Client: What surface does my minibinder cover on its target, a (3R)-hydroxymyristoyl-[acyl carrier protein] dehydratase from Lactobacillaceae?

Target: MEVTDLIPQRFPLQLLDRIVAVQPGVSATAEKLVTINEWFFQSQTLTGRTMIRPVLLEILAQTGVVALLSMPEHHGNNVFFGGIRQADFKTDVRPGDRLEAMVTLTKLRRQIGTGHGVITCAGREVVSADLTFVMQA

Starting binder: MRPGPAGLLREAADGTVSLIFSGYATLDRDTLLLRRLDDPDRVIDLADYGIPDLRVAALDADDTFAAPVRTADDDAFLIWAQLD

Modelled complex:
């Protein structure tokens, strides 16, 4: 299953490299391989590059959209990042890291969804967050 | 052109992240005004956030833009939009 089958974002905003697993309307797991040449490292020095926290949350948001838009009744709907209820950032991400993003949907209504997301790297938690999604026809 | 998916996320110097906007909008590269589809009279002026200009971080053939920005106040932003 290709990422582009389930989310509308394309280059340069497609932040998910691969879908690992999907349970429609329940959860999704995706992967991001972080390289030295990522566009979001521009304006940083060549040493000490770390991923800015907004990019981490966008990765989780796109992973949550996979879980939502994999549902047949939501196929073709617009889903937007609606809000951040909580975020807890534990470790930095650097070039060479392999990220696994998992979002579990916690509440699903016609126009509003919520989910809990976690990004891990090599078994360590990078960030956990509670996100809100707005669904529009 | 036409409004497309756009968003603005801010990381404050203390590491707190907030979502300023997500939805359909256009971004005027020269004026730095983000104009929303659902409320075009209430523009988001990137200068109000201390963003003095945009460096093209990535751009595709459809004028979809995405950029990271760090300001003098040490805030960091992720911006994406359809350029106007």
């Amino acid at each position: 299953m290709e990422v582009t089958d389930l989310i509308p974002q394309r280059f340069p905003l497609q932040l998910l490299d691969r879908i690992v697993a999907v349970q429609p309307g329940v959860s999704a797991t995706a992967e991001k391989l972080v390289t030295i040449n990522e566009w979001f490292f521009q304006s940083q020095t060549l040493t000490g590059r770390t991923m800015i926290r907004p990019v981490l949350l966008e990765i989780l948001a796109q992973t949550g959209v996979v879980a939502l838009l994999s549902m047949p009744e939501h196929h073709g709907n617009n889903v937007f990042f609606g809000g951040i209820r909580q975020a807890d950032f534990k470790t930095d991400v650097r070039p060479g890291d392999r990220l696994e993003a998992m979002v579990t949907l916690t509440k699903l209504r016609r126009q509003i969804g919520t989910g809990h997301g976690v990004i891990t790297c090599a078994g360590r938690e990078v960030v956990s967050a509670d996100l809100t999604f707005v669904m529009q026809a | 052109m036409r409004p497309g998916p756009a968003g603005l996320l801010r990381e404050a110097a203390d590491g707190t992240v907030s979502l300023i906007f997500s939805g359909y909008a256009t971004l005027d590269r020269d004026t730095l005004l983000l104009r929303r589809l659902d409320d075009p009279d209430r523009v988001i002026d990137l200068a109000d956030y201390g963003i003095p200009d945009l460096r093209v971080a990535a751009l595709d053939a459809d004028d979809t833009f995405a950029a990271p920005v760090r300001t003098a106040d040490d805030d960091a932003f992720l911006i994406w939009a359809q350029l106007d």

Consultant: It covers a largely nonpolar patch made of the target's helical residues W39, F40 and R53 to E58, a strand from N78 to I84, and a loop around P12. All structures and binding effects here are computed, not measured.

Client: Briefly, what do V to I at position 17 and L to I at position 19 do together?

Consultant: They sharply impair predicted binding. Binder residue 17 loses target I84, while residue 19 trades target G82 for G83 and I84. The hydrogen bonds from binder E11 and G15 to target R53 disappear. The altered branching may displace the strand, though neither replacement is isolated.

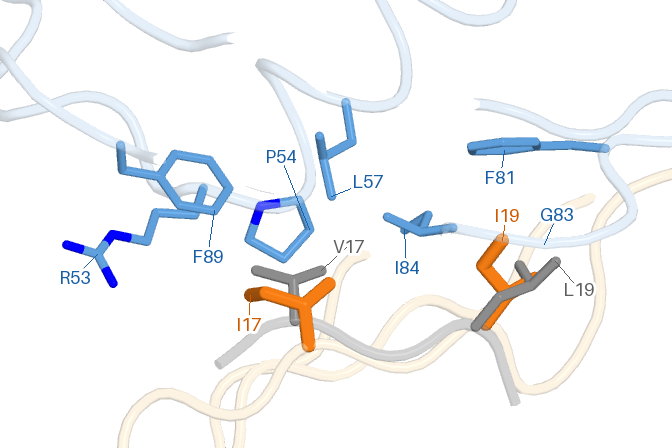
V to I at position 17 and L to I at position 19 near target R53, F81 and I84, with old side chains gray, new ones orange and target residues blue. The close-ups each come from a single predicted structure, whose polar contacts are dashed; the text goes by what most predictions agree on, which may be fewer bonds.

Client: Should A to P at position 66 be avoided?

Consultant: Yes, predicted binding drops. Binder A66 rests against target P12 and W39, whereas proline only grazes W39, and binder A57 and A58 lose W39 too. Proline lacks a backbone NH and probably distorts this strand.

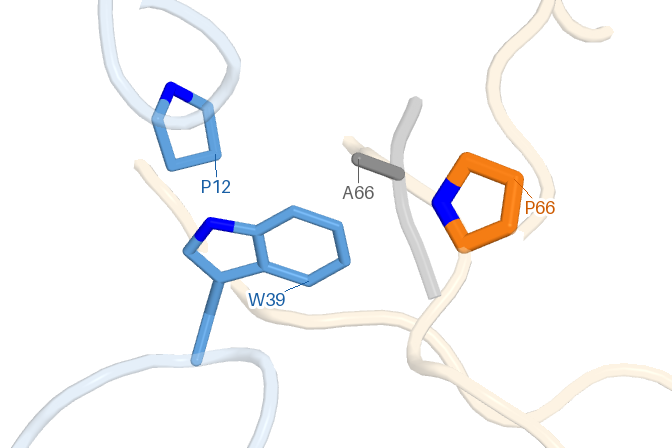
A to P at position 66, with target P12 and W39.

Client: Where does a variant with V to I at position 17 and Y to R at position 24 stand?

Consultant: Behind the parent sequence in predicted binding. Binder R24 keeps the hydrogen bond to target N78, but I17 loses target R53 and P54. The hydrogen bonds to R53 vanish again, making isoleucine a suspect, though it never appears alone.

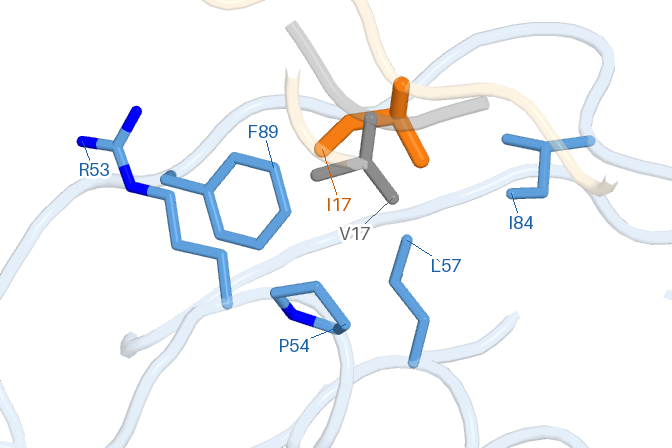
V to I at position 17, with target R53, P54, L57 and I84.

Client: What's the likely effect of E to M at position 11?

Consultant: Likely a large loss in binding. Binder E11 hydrogen-bonds to the backbone of target R53, which methionine's side chain cannot readily do. The variant has no reliable placement on the target, so that explanation is an inference.

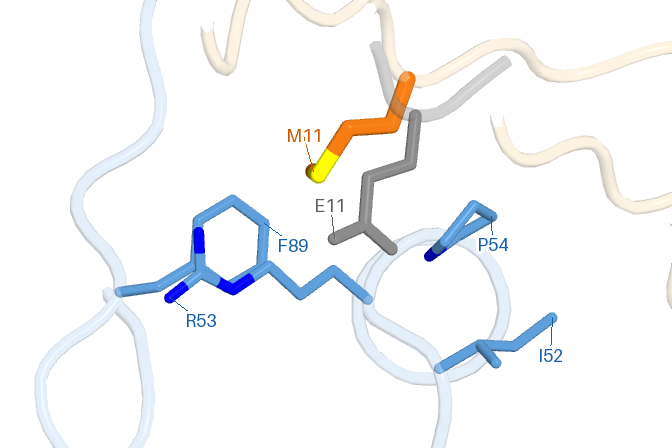
E to M at position 11, with target R53 and P54.

Client: Does L to Y at position 19 sacrifice binding strength?

Consultant: Yes, predicted strength falls steeply. Tyrosine gains a hydrogen bond to target E58 and contact with I84, but leaves G82, and binder L9 loses target F81. The ring may fit this spot less well than leucine.

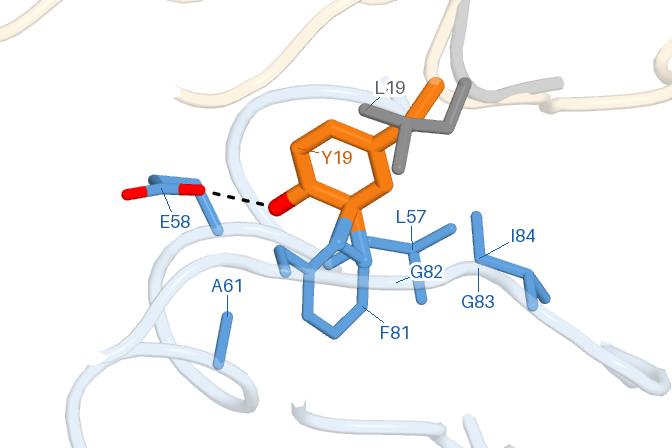
L to Y at position 19, with target E58, F81, G82 and I84.

Client: I'm worried P to V at position 68 might wreck binding. Should I be?

Consultant: No, it is predicted to enhance it, and this variant becomes the parent sequence. Proline lies against target W39 and F40, valine against F40 and I52. Valine suits both a strand and these nonpolar neighbors, which may explain the gain.

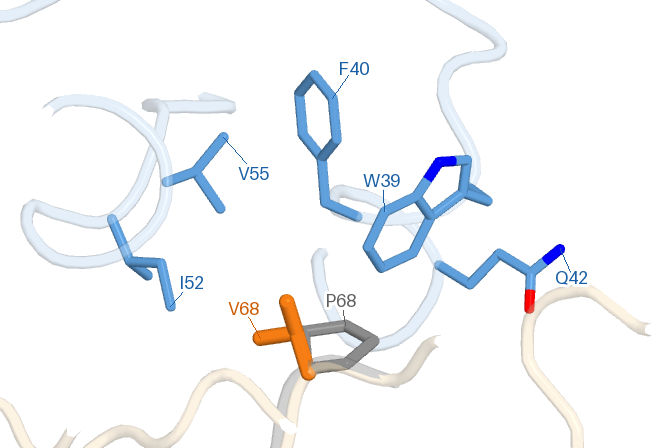
P to V at position 68, with target W39, F40 and I52.

Client: In brief, L to D at position 19 and binding?

Consultant: It impairs predicted binding. Aspartate keeps target F81 and swaps G82 for I84, putting a charge against nonpolar side chains. Every replacement seen here loses G82, suggesting that leucine's shape matters.

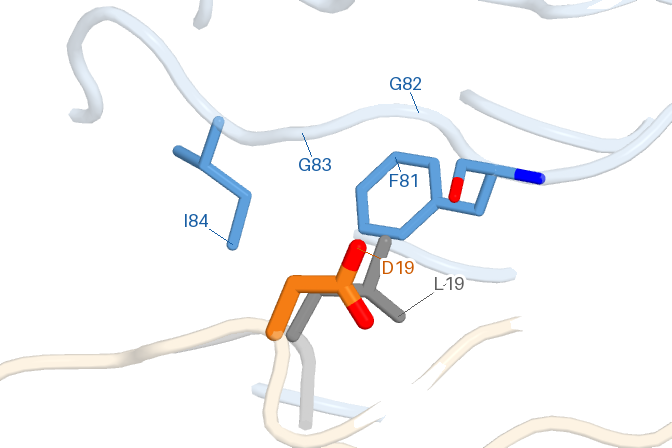
L to D at position 19, with target F81, G82 and I84.

Client: Should I avoid E to Q at position 11 combined with L to K at position 59?

Consultant: No, the pair boosts predicted binding, and both enter the parent sequence. Binder Q11 keeps the hydrogen bond to the target's R53 backbone, so a negative charge seems unnecessary. Binder K59, like leucine, only skims target F11 and P12. Elsewhere, binder V56 gains target S43 and V68 gains W39. Neither replacement can take the credit alone.

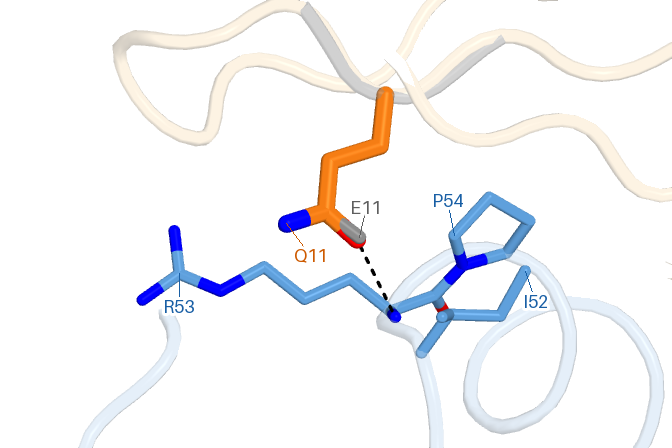
E to Q at position 11, with target I52, R53 and P54.

Client: Where do G to K at position 15 and V to S at position 56 leave the design?

Consultant: Far behind the parent sequence in predicted binding. Binder G15 makes a backbone hydrogen bond to target R53, and binder V56 touches target Q42 and S43. The variant has no dependable docked structure, so I cannot say what breaks.

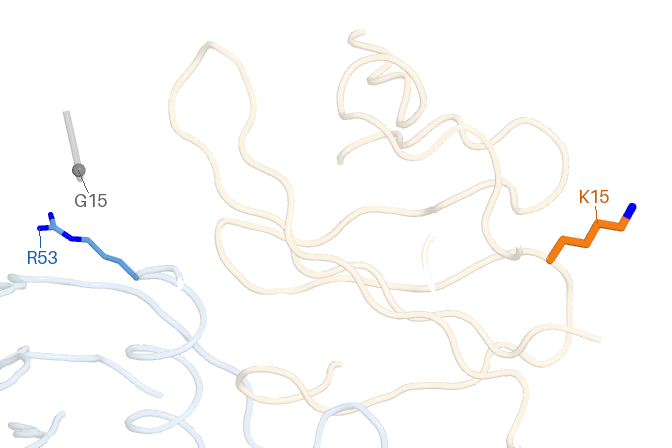
G to K at position 15 near target R53, with the variant overlaid on the earlier design's pose.

Client: What is S to A at position 18 likely to do?

Consultant: Likely weaken binding. Either side chain only brushes target I84, so local contacts don't explain it. Farther off, binder V56 loses target S43 and V68 loses W39.

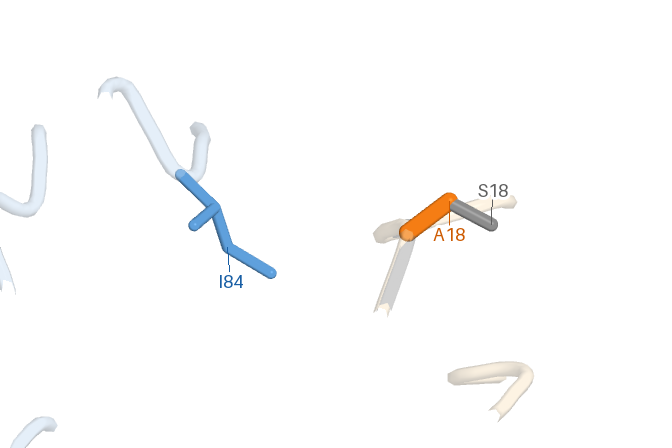
S to A at position 18, with target I84.

Client: Do S to L at position 22 and R to Y at position 70 sacrifice strength?

Consultant: Yes, predicted strength declines. Binder S22 hydrogen-bonds to the backbone of target F81, while leucine just leans on F80, and binder Y24 loses its bond to target N78. Position 70 stays peripheral. The lost bonds are a plausible cause, but the replacements aren't separated.

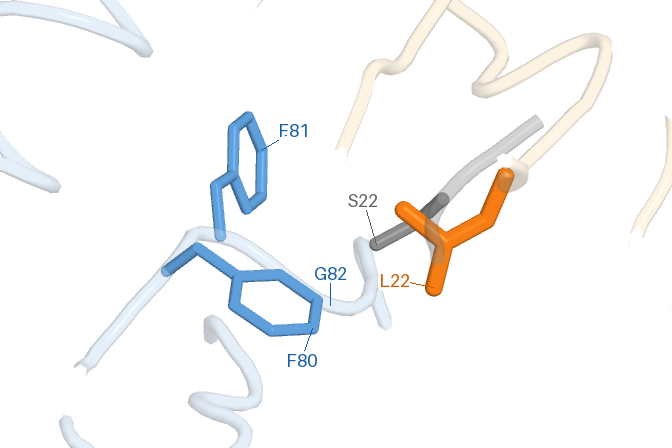
S to L at position 22 near target F80 and F81, with the old binder overlaid on the new pose.

Client: Should I worry about G to D at position 15?

Consultant: Yes, binding is predicted to worsen. Aspartate keeps the backbone bond to target R53 and adds contact with it, yet binder Y24 loses its bond to target N78. Glycine may permit a backbone shape that other residues strain.

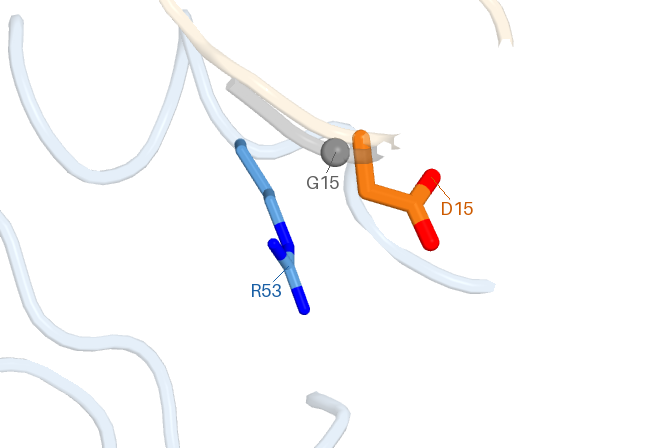
G to D at position 15, with target R53.

Client: Briefly, A to G at position 66 with F to T at position 77?

Consultant: They greatly impair predicted binding. Without alanine's methyl group, binder residue 66 loses target P12 and W39, as it largely does with proline. Residue 77 hardly reaches target I52 either way, though losing its ring could unsettle the binder's fold. Either replacement may contribute.

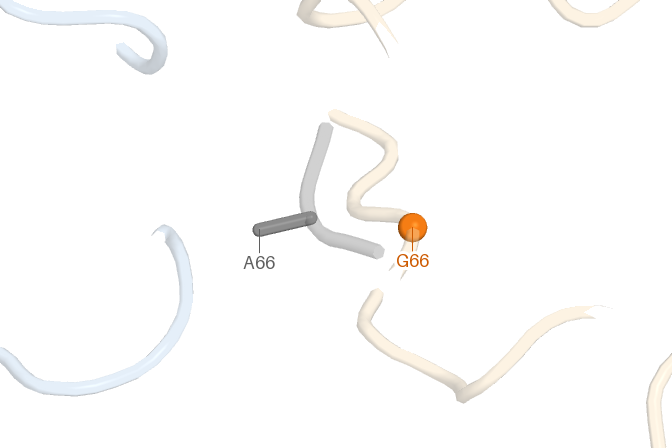
A to G at position 66, with the old binder overlaid on the new pose and no target residue close enough to draw.

Client: Is S to W at position 22 one to avoid?

Consultant: Yes, predicted binding drops sharply. Tryptophan reaches target E58, A61, F80 and F81, even hydrogen-bonding to E58. But as with leucine, the bond to F81's backbone goes, along with binder Y24's bond to target N78. A small polar residue seems to fit better.

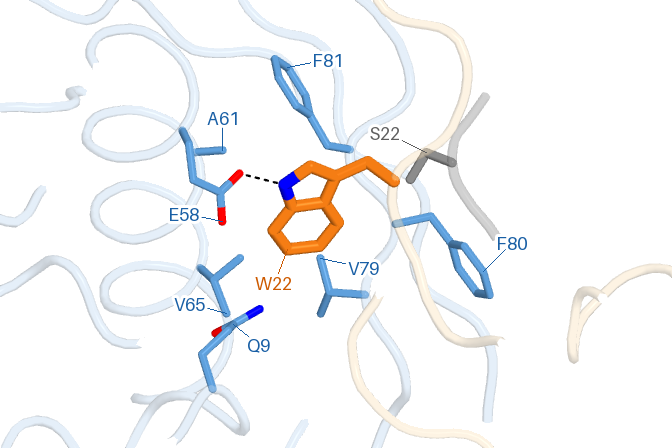
S to W at position 22, with target E58, A61, F80 and F81.

Client: Where does the variant with F to Y at position 65 stand?

Consultant: Ahead in predicted binding, so it becomes the parent sequence. Phenylalanine only grazes target P12, and tyrosine only grazes L13. Binder D60 and T64 gain target L13 and V56 gains F40, while other contacts go. The benefit may be indirect, and the contacts don't settle it.

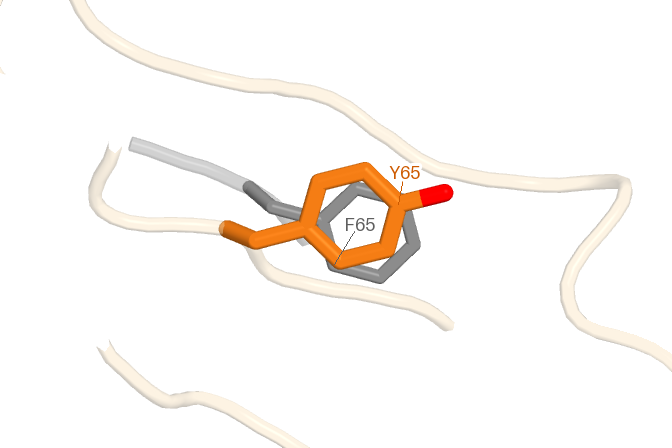
F to Y at position 65, with no target residue close enough to draw.

Client: What's the likely effect of K to R at position 59?

Consultant: Likely a loss in binding. Both are positive and scarcely meet target F11 and P12, so there is no clear local cause. Binder V56 loses target F40 and D60 loses L13, partly undoing the previous rearrangement.

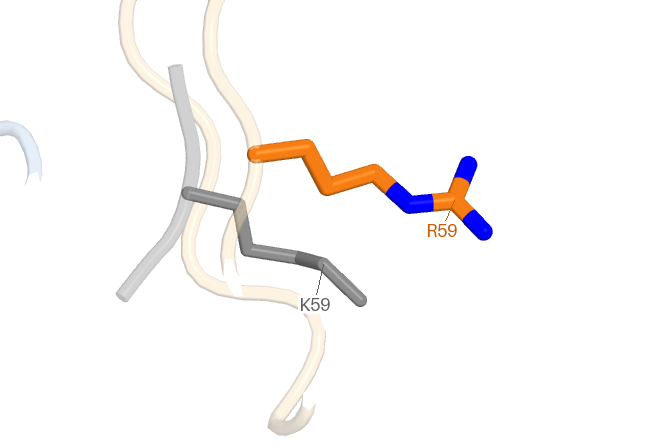
K to R at position 59, with no target residue close enough to draw.

Client: Does Y to A at position 24 cost binding strength?

Consultant: Yes, predicted strength is sacrificed. Alanine still touches target F80 but cannot make tyrosine's hydrogen bond to N78. The earlier arginine variant keeps that bond and also falls behind, so the ring may matter too, though that variant carries another replacement.

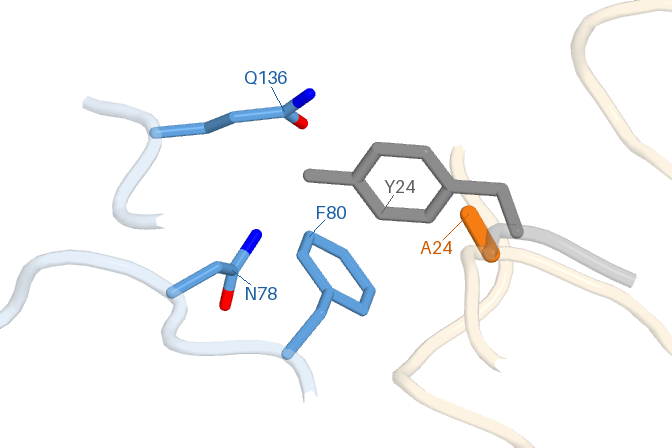
Y to A at position 24, with target N78, F80 and Q136.

Client: I'm worried about L to F at position 78. Should I be?

Consultant: No, it seems to leave predicted binding about level, and the parent sequence keeps leucine. Phenylalanine retains target V55 and E58 and trades P54 for W39, apparently an even nonpolar exchange.

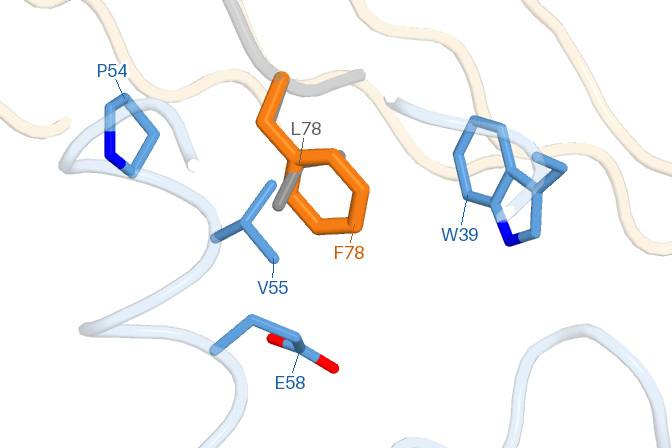
L to F at position 78, with target W39, P54, V55 and E58.

Client: Briefly, A to K at position 58 and binding?

Consultant: It impairs predicted binding. Binder A58 sits against target W39, whereas lysine finds no stable contact, and binder D60 and T64 lose target L13. A long, charged chain probably suits this spot poorly.

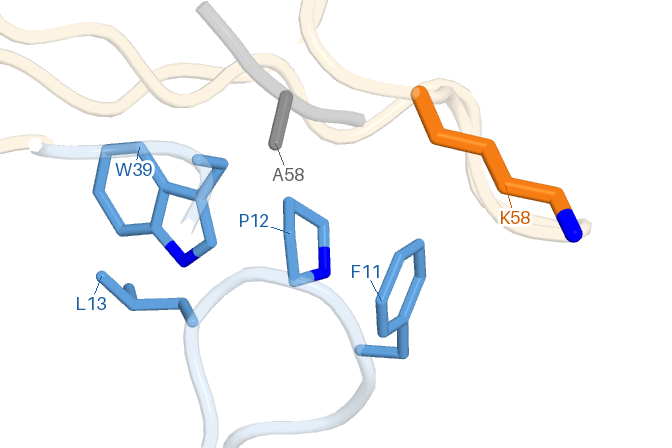
A to K at position 58, with target P12, L13 and W39.

Client: Which design is best overall?

Consultant: The one carrying E to Q at position 11, L to K at position 59, F to Y at position 65 and P to V at position 68. It is predicted to bind far better than the starting binder, with a confidently modelled interface.

Final binder: MRPGPAGLLRQAADGTVSLIFSGYATLDRDTLLLRRLDDPDRVIDLADYGIPDLRVAAKDADDTYAAVVRTADDDAFLIWAQLD

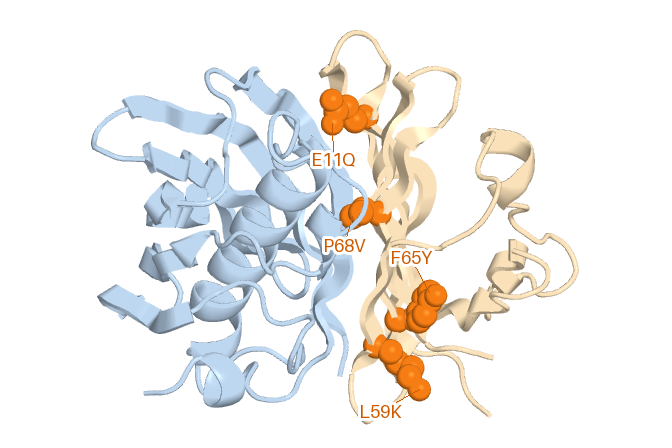
The final complex, with the target pale blue, the binder pale orange and side chains that differ from the start as orange spheres.

Client: So what does this target want from a binder?

Consultant: The predictions favor hydrogen bonds flanking well-fitted nonpolar contacts. On the binder, that means glutamine at 11 and glycine at 15 for target R53, serine at 22 for F81's backbone, and tyrosine at 24 for N78. Between them, binder V17 and L19 cover target P54, L57, F81 and I84.

Around target W39, F40 and I52, they favor alanine at binder positions 58 and 66 and valine at 68. Binder position 78 accepts leucine or phenylalanine. At the margins, they prefer binder S18, K59 and Y65, for unclear reasons.

They disfavor methionine at binder position 11, aspartate at 15, a ring or negative charge at 19, bulk at 22, alanine at 24, lysine at 58 and proline at 66. Extra contacts are no guarantee of better predicted binding, especially when they cost the hydrogen bonds to the target's backbone.